A binder for this site has to settle on exposed loops whose chemistry is mixed. Tyrosines and prolines offer flat, greasy surface, lysines and arginines bring positive charge, and glycines present little beyond their backbone. The target is a PPM-type phosphatase domain-containing protein from Kurthia, and the sequence shown may be one domain of it. The binder is a helical miniprotein of 82 residues. Everything said here about structure or binding is computed; none of it has been measured.

Target sequence: MVSKIKWSYHVFQRNKKEYDVCGDGFFIGEFGERIVCVVTDGLGSGPNAHESAKLVTQAVEQYSETLSIQDMMHRCNEALRMQQGAVASILYIDSTQQQIHYCGVGNISCYLIHENNVSYPKPHYGYLAGKRINPFVETFSFTKGDRCFLHSDGIEVNDVKQLVDCTTWQALRQDDTEQYLTYKDDDLTYVMLNL

Starting binder sequence: MKVPLDPDKKEEIDEAIKKMTPEERDEYWDEFEKLIDKLLGDGKLKGNLTDEDVRKLRGAATVAQILQVLKDIKEKKEKKKQ

The predicted pose of the binder on its target:
């Protein structure tokens, strides 16, 4: 019998001021021994960006239990063939093997935090719109207590090294962000995972 | 297709991309990707790009974003020479 890890998450999201919908999206779920996280940002703005982000998150929710992370990214790409497109970062966290798999296309930032160290998974530049993509998968080991921080491009982290600090982490989990993050006039999303 | 990397022509390039068919856009992106991969390779070998510069280029979503990063890098280098 495979034991599941005890994990938690926190999400912060706000829309760009002139729109009732968010052009960013996220999905976080657990399917057996796999924790899945996607953060996505629809290109453009308003309803078109929202629809693109929704197609990505719905595809991940529906298929990520059975698809490899690389095939999941290709599925997201195909879902966007008739859209302006989106960028996305996907994490598959394998609790049995204690591995994090990352696949990213575009500018959703991801930081993996282990003790006092931050790792920066490498995205492939570009975007998803049904055109040919060449994503690659990067794999990291993790241990209990490791953390992940993802954010859309509406957010700039003031000092990435401070993310390792417990006080900073706790503040961000309480949406107390002004000291640590700088916001653009854009849709804003960050996701925190505690493993 | 010839794809310029001139950050000072960013708006001209953006307008040209808007007029492309999906097939033309895919071909343009393929050639643009080759140029960016070459830039990343040459930049790492010559030490012209910081780790942050490489990260920003690798995470860019659009041609316009890549051109903006290149413009910022060019401006940093010009300030250091003064």
């Amino acid at each position: 019998m495979v034991s599941k890890i005890k994990w938690s998450y926190h999400v912060f999201q706000r829309n760009k001021k002139e729109y009732d919908v968010c052009g960013d999206g996220f999905f976080i779920g657990e399917f057996g021994e796999r924790i899945v996280c996607v953060v996505t940002d629809g290109l453009g703005s308003g309803p078109n960006a929202h629809e693109s982000a929704k197609l990505v998150t719905q595809a991940v929710e529906q298929y990520s239990e059975t698809l490899s992370i690389q095939d999941m990214m290709h599925r997201c790409n195909e879902a966007l063939r008739m859209q302006q497109g989106a960028v996305a970062s996907i994490l598959y966290i394998d609790s049995t093997q204690q591995q994090i798999h990352y696949c990213g296309v575009g500018n959703i930032s991801c930081y993996l935090i282990h003790e006092n160290n931050v790792s920066y998974p490498k995205p492939h530049y570009g975007y998803l719109a049904g055109k040919r993509i060449n994503p690659f998968v990067e794999t990291f080991s993790f241990t209990k207590g490791d953390r992940c921080f993802l954010h859309s491009d509406g957010i700039e982290v003031n000092d990435v090294k401070q993310l390792v600090d417990c006080t900073t982490w706790q503040a961000l989990r309480q949406d107390d962000t002004e000291q640590y993050l700088t916001y653009k006039d854009d849709d804003l999303t960050y996701v925190m995972l505690n493993l | 297709m010839k794809v310029p990397l001139d950050p000072d022509k960013k708006e001209e390039i953006d307008e040209a991309i808007k007029k492309m068919t999906p097939e033309e856009r895919d071909e343009y992106w393929d050639e643009f990707e080759k140029l960016i991969d070459k830039l990343l390779g040459d930049g790492k070998l010559k030490g012209n790009l910081t780790d942050e510069d490489v990260r920003k280029l690798r995470g860019a979503a659009t041609v316009a974003q890549i051109l903006q990063v290149l413009k910022d890098i060019k401006e940093k280098k010009e300030k250091k020479k003064q």

The target's surface of interest runs from Y120 to Y127 and on through A129, G130, K131 and R132, with R81, Q83, N107 and S109 nearby. The starting binder has no reliably predicted placement on it, so its contacts cannot be read. It serves as the first working design.

The first design carries E33->D/I36->A/A61->V, two mutations on helix 2 and one in a loop. It is expected to be a weaker binder than the start, which stays the working design. Neither version has a trustworthy pose, so no contact explains the drop. The chemical changes are a shorter acid, a smaller greasy side chain and a bulkier loop residue.

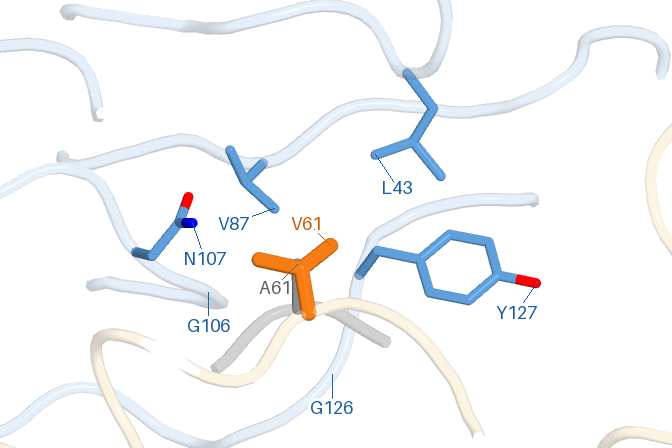
Old side chains are gray, new ones orange and target residues blue: A61->V near L43, V87, G106, N107, G126 and Y127. These views use one predicted model apiece and draw its polar contacts as dashes; some don't hold up in repeat predictions, and the text doesn't count them.

The next design changes one residue on helix 1, K18->R. It is expected to be a far stronger binder and becomes the working design. A dependable pose now appears, in which the binder's R18 only grazes the target's Q84. Positive charge is kept, and so slight a contact does not account for so large a gain.

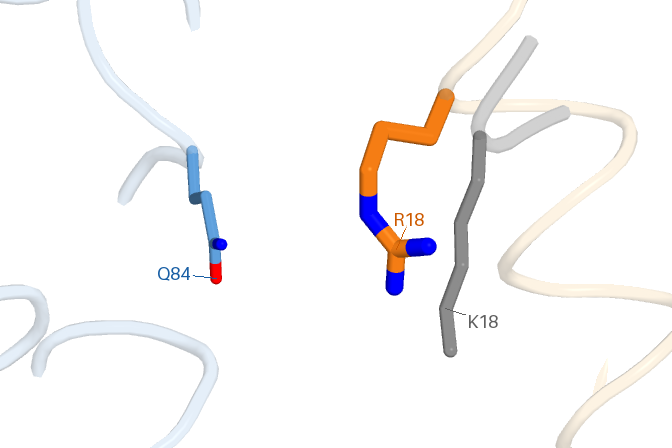
K18->R near the target's Q84, with the old binder laid onto the new pose.

D26->E lengthens an acid on helix 2 by one carbon. Alone in this background, it is expected to make a far weaker binder, and D26 stays. The D26 side chain hydrogen-bonds to the backbone of the target's R132 and lies against that residue. With E26 the predicted placement is lost. Charge is unchanged, so the added length may be what upsets the fit here.

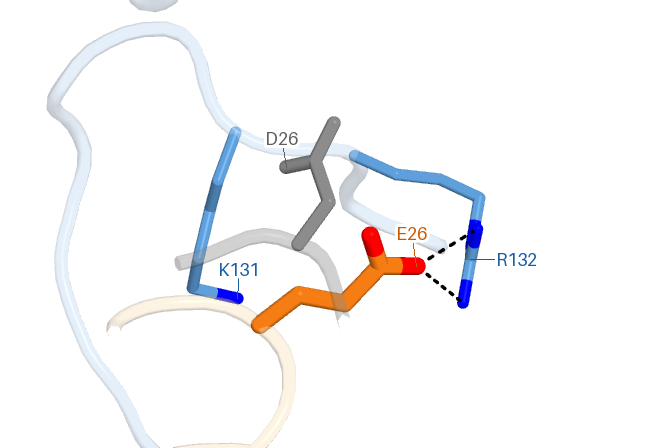
D26->E beside the target's K131 and R132.

W29->Y/E33->W/L40->V/L57->W alters three helix 2 positions and one on helix 3. The result is expected to be a much weaker binder, and the working design stands. Before the change, W29 covers the target's Y125, G126, Y127 and K131, while E33 rests on Y125 and hydrogen-bonds to it through its own backbone. L40 and L57 touch Y125 lightly. No reliable pose survives; losing the broad W29 surface may contribute, but the four mutations cannot be separated.

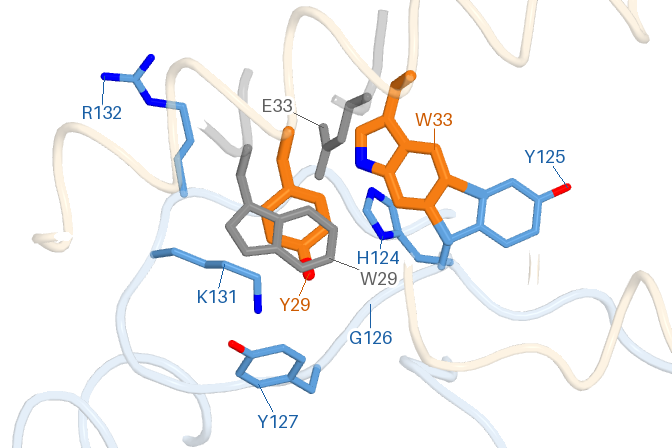
E33->W and W29->Y near the target's H124, Y125, G126, Y127, K131 and R132.

L57->Y/R58->S/G59->A/I66->M touches helix 3 and, at I66, helix 4. This design too is expected to be a far weaker binder and is set aside. In the working design, R58 lies along the target's K122 and pairs backbone to backbone with Y125, G59 does the same with N107, and I66 packs against Y125. All of this goes when the pose is lost. S58 is shorter and uncharged, which may matter, though any of the four could be responsible.

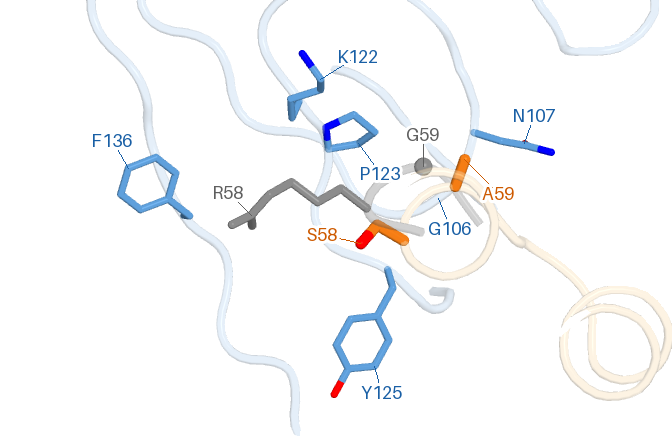
R58->S and G59->A near the target's G106, N107, K122, P123, Y125 and F136.

P22->L/I36->V changes two greasy residues on helix 2. The pair is expected to be a stronger binder and is carried forward. P22 makes no steady contact, whereas L22 rests on the target's G130 and K131. V36 keeps the contact with Y125 that I36 had. The new greasy contact at 22 is a plausible source of the gain, but the mutations were not tested apart.

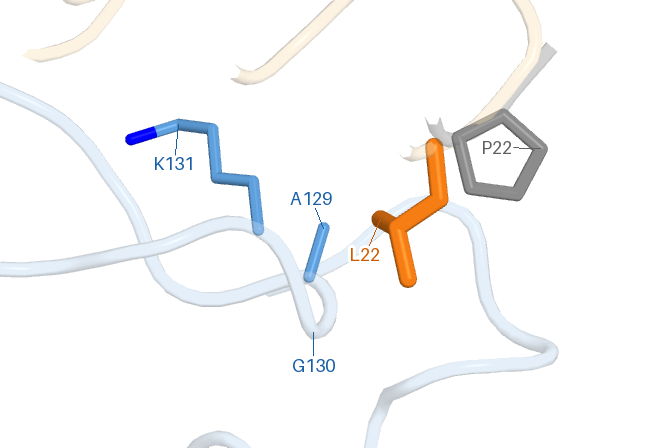
P22->L beside the target's A129, G130 and K131.

L45->K/R55->F/G59->R combines a helix 2 mutation with two on helix 3. It is expected to be a stronger binder and becomes the working design. Position 45 touches nothing steadily before or after. F55 stacks on the target's Y120, as R55 did, now with an aromatic ring. G59 gives up its backbone pairing with N107, while the R59 side chain hydrogen-bonds to the backbone of P121 and packs on P123. The added reach of R59 may help, though credit is shared.

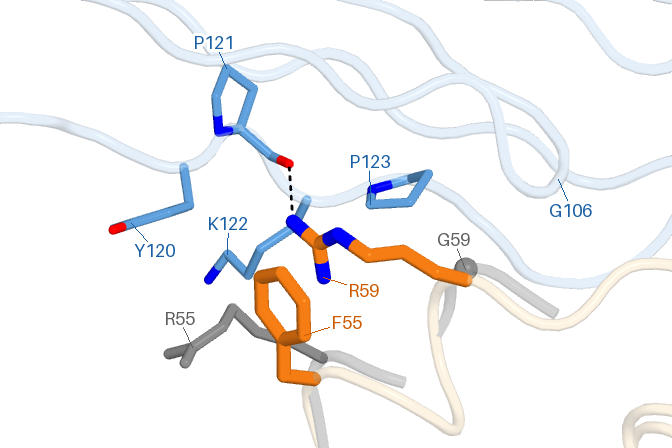
G59->R and R55->F near the target's G106, Y120, P121, K122 and P123.

R25->L/D26->R/D37->L/R58->T makes three changes on helix 2 and one on helix 3. It is expected to be a far weaker binder, so the working design is kept. D26 holds the backbone of the target's R132 and packs on K131, D37 hydrogen-bonds to Y125, R58 covers K122, and R25 makes light contact with Y127 and A129. None of these contacts can be relied on afterwards. R26 puts positive charge beside K131 and R132, a likely source of repulsion within this group.

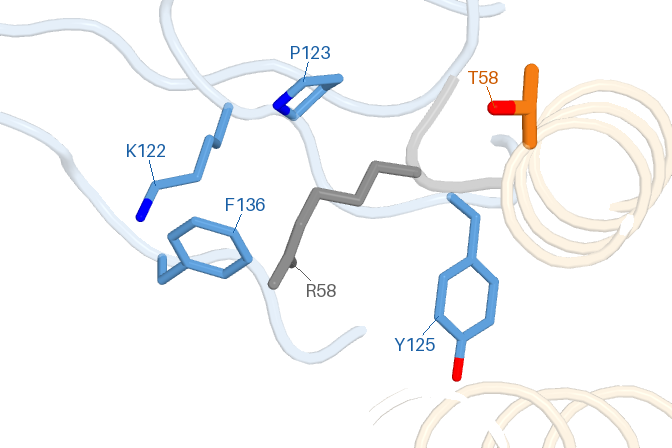
R58->T near the target's K122, P123, Y125 and F136, with the variant laid onto the earlier pose.

L22->F/D30->I/E33->Q/A60->N spans helix 2 and the loop after helix 3. A much weaker binder is expected, and the mutations are dropped. In the working design L22 now leans on the target's R81, D30 forms a salt bridge with R132, E33 meets Y125, and the backbone of A60 pairs with that of G126. The pose does not hold. I30 cannot make the salt bridge, which probably costs something, but the mutations were made together.

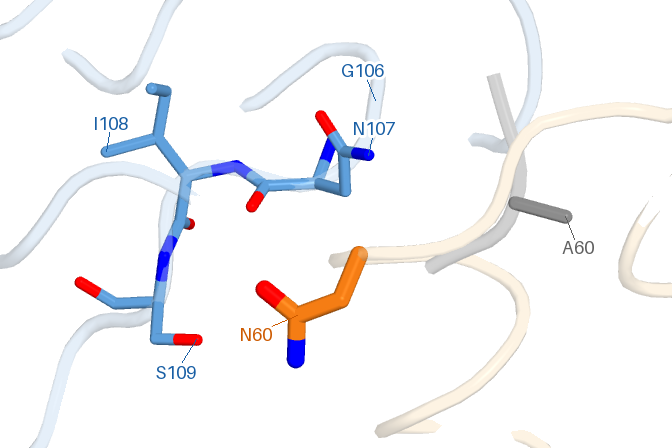
A60->N near the target's G106, N107, I108 and S109, with the variant laid onto the earlier pose.

L22->F/V36->L enlarges two greasy side chains on helix 2. The design is expected to be a weaker binder, and L22 and V36 remain. Here the pose persists: F22 moves onto the target's M82, Q83 and Q84, and L36 still packs on Y125. R25 gains hydrogen bonds to Y127 and the backbone of Q84, but E33, R59 and I66 lose contacts. The larger side chains may shift the binder, trading one set of contacts for another.

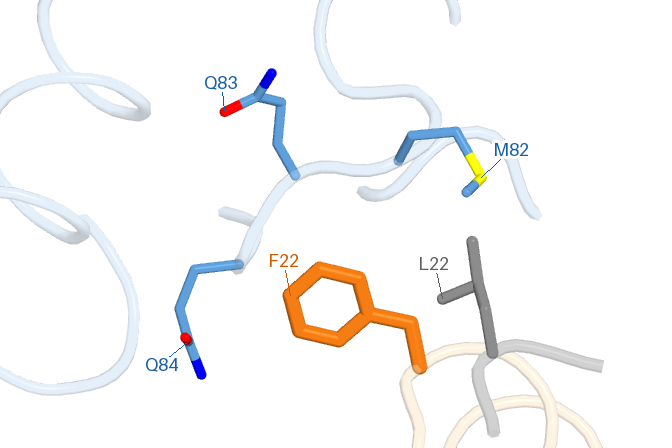
L22->F beside the target's M82, Q83 and Q84, with the old binder laid onto the new pose.

E33->L is a single mutation in the middle of helix 2. It is expected to be a far weaker binder, and E33 is retained. Yet L33 still packs on the target's Y125 and keeps the hydrogen bond made by its own backbone. Elsewhere R59 gains contacts with N107 and S109 but loses the backbone of P121, and I66 leaves Y125. These shifts do not clearly explain the size of the loss; what position 33 itself gives up is a charged, polar side chain.

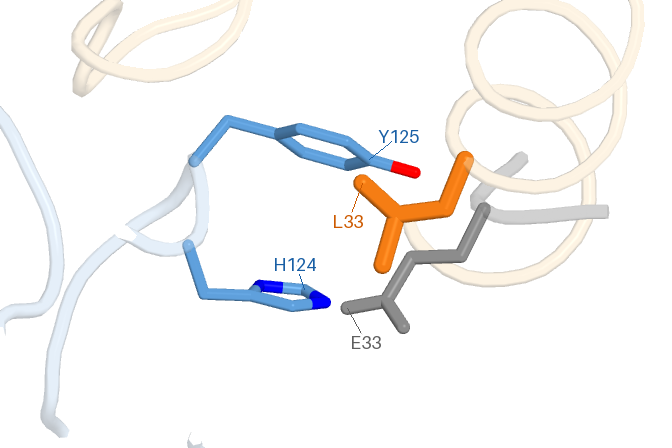
E33->L beside the target's H124 and Y125.

V36->G/R58->Y removes a greasy side chain from helix 2 and swaps a charged one for an aromatic on helix 3. The outcome is expected to be a far weaker binder, and the working design is unchanged. V36 packs on the target's Y125, while R58 lies on K122 and pairs with Y125 through its backbone. Neither contact survives with confidence. G36 has no side chain to offer Y125, a probable cost, though Y58 may share the blame.

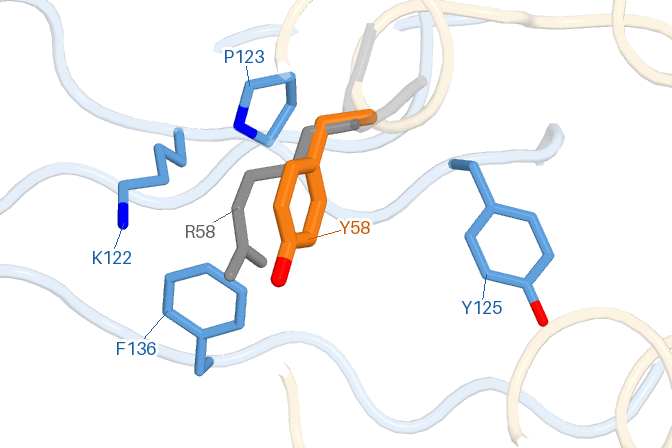
R58->Y near the target's K122, P123, Y125 and F136.

L57->F/A61->Y puts larger, aromatic side chains on helix 3 and in the loop beyond it. It is expected to be a far weaker binder and goes no further. L57 brushes the target's Y125, and small A61 sits close to V87, G106, N107, G126 and Y127. The predicted placement disappears. Y61 is probably too bulky for such close quarters, but F57 changes at the same time.

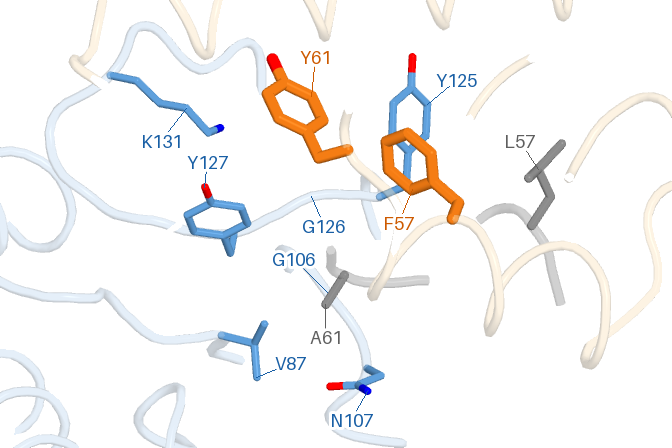
A61->Y and L57->F near the target's V87, G106, N107, Y125, G126, Y127 and K131, with the variant laid onto the earlier pose.

D26->E/K38->E/G43->L/K77->E places three mutations on helix 2 and one on helix 4. It is expected to be a stronger binder and becomes the working design. E26 forms a salt bridge with the target's R132 and packs on it and K131. Positions 38, 43 and 77 make no steady contact before or after. R58 gains a hydrogen bond to the backbone of P123, while E33, D37 and R59 each lose one. The salt bridge may help, but D26->E failed alone in an earlier background, so the benefit cannot be assigned to it.

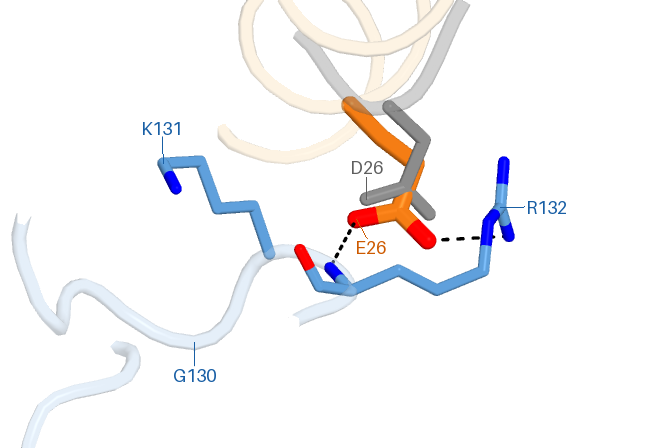
D26->E beside the target's G130, K131 and R132.

F55->H/R59->A/I66->V trims or alters side chains on helices 3 and 4. The design is expected to be a far weaker binder, and the mutations are discarded. F55 stacks on the target's Y120, R59 hydrogen-bonds to S109 and packs on P123, and I66 packs on Y125. No dependable pose remains. A59 is too short to replace the arginine's reach, a likely loss among three simultaneous ones.

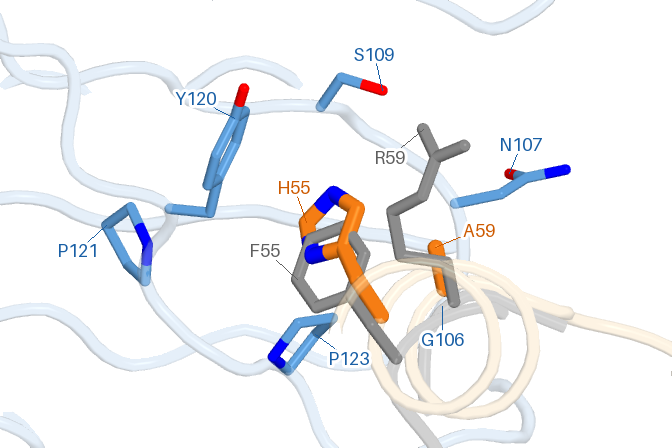
R59->A and F55->H near the target's G106, N107, S109, Y120, P121 and P123.

L22->W/E26->N/D37->E/R59->N makes three changes on helix 2 and one on helix 3. It is expected to be a weaker binder, leaving the working design in place. W22 spreads over the target's R81, A129 and G130, and E37 hydrogen-bonds to Y125. Against that, N26 swaps the salt bridge with R132 for a hydrogen bond to its backbone, and N59 loses the bond to S109. W29 also leaves Y125. Losing the negative charge at 26 probably hurts, though the share of each mutation is unknown.

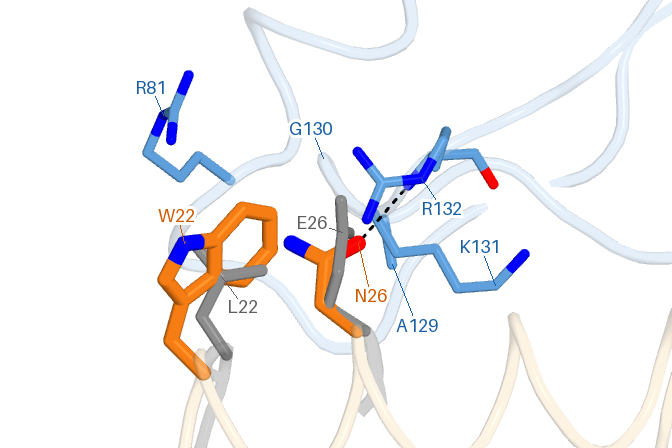
L22->W and E26->N near the target's R81, A129, G130, K131 and R132.

F55->M/A60->E changes helix 3 and the following loop. It is expected to be a far weaker binder and is not adopted. F55 stacks on the target's Y120, and A60 pairs backbone to backbone with G126; both contacts vanish with the pose. M55 is greasy but not aromatic, and E60 is larger and charged. Either could be at fault.

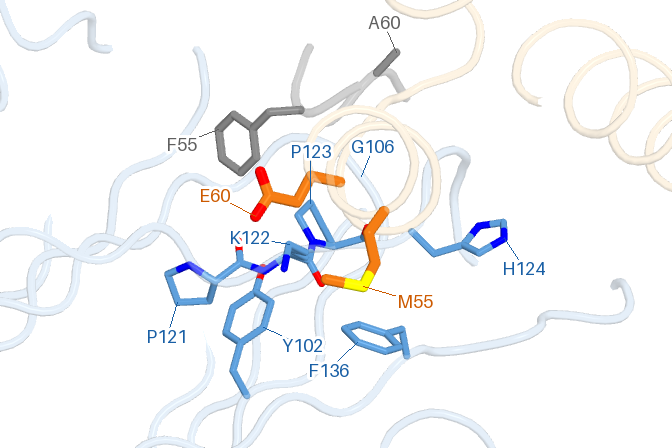
A60->E and F55->M near the target's Y102, G106, P121, K122, P123, H124 and F136, with the variant laid onto the earlier pose.

The best design overall is therefore the one that introduced D26->E/K38->E/G43->L/K77->E on top of the earlier gains. It is expected to be a far stronger binder than the start.

Final binder sequence: MKVPLDPDKKEEIDEAIRKMTLEEREEYWDEFEKLVDELLGDLKKKGNLTDEDVFKLRRAATVAQILQVLKDIKEKEEKKKQ

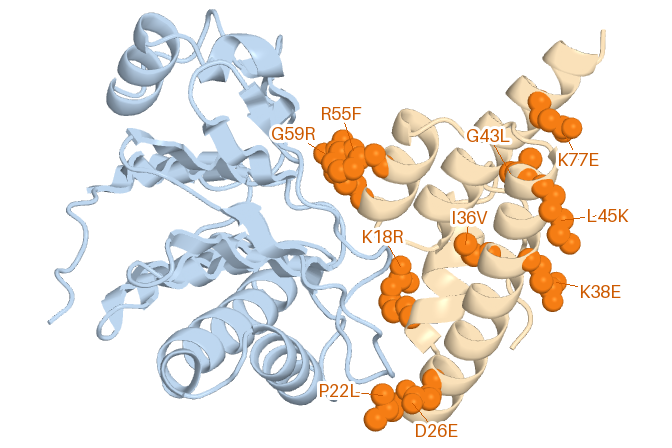
The whole final complex, with the target pale blue, the binder pale orange and the side chains that differ from the start as orange spheres.

The predictions favor a binder whose helix 2 meets the target's positive patch with acids and its tyrosines with greasy or aromatic surface. D30 and E26 both pair with R132. An acid at 26 is favored over R or N, although those came in groups, and whether D or E is better seems to depend on the background. W29 covers Y125 through Y127 and K131, and its one replacement, Y, came in a failed group. E33 is the clearest single requirement: L alone is costly, even with its contacts kept. A medium-sized greasy residue suits 36, against Y125, and L suits 22 better than the larger F or W, again with doubt from grouped mutations.

On helix 3, the predictions favor an aromatic F55 on Y120, and long, charged R58 and R59 along K122, P123 and S109. Every shorter or uncharged replacement tried at 58 or 59 after the pose appeared sits in a weaker design, always with other mutations. A60 and A61 are best left small, close to G126, and I66 is best left to pack on Y125. What to avoid is positive charge facing K131 and R132, bulk in the tight loop, and the loss of E33. K18->R remains a large gain, made alone, that its contacts do not explain.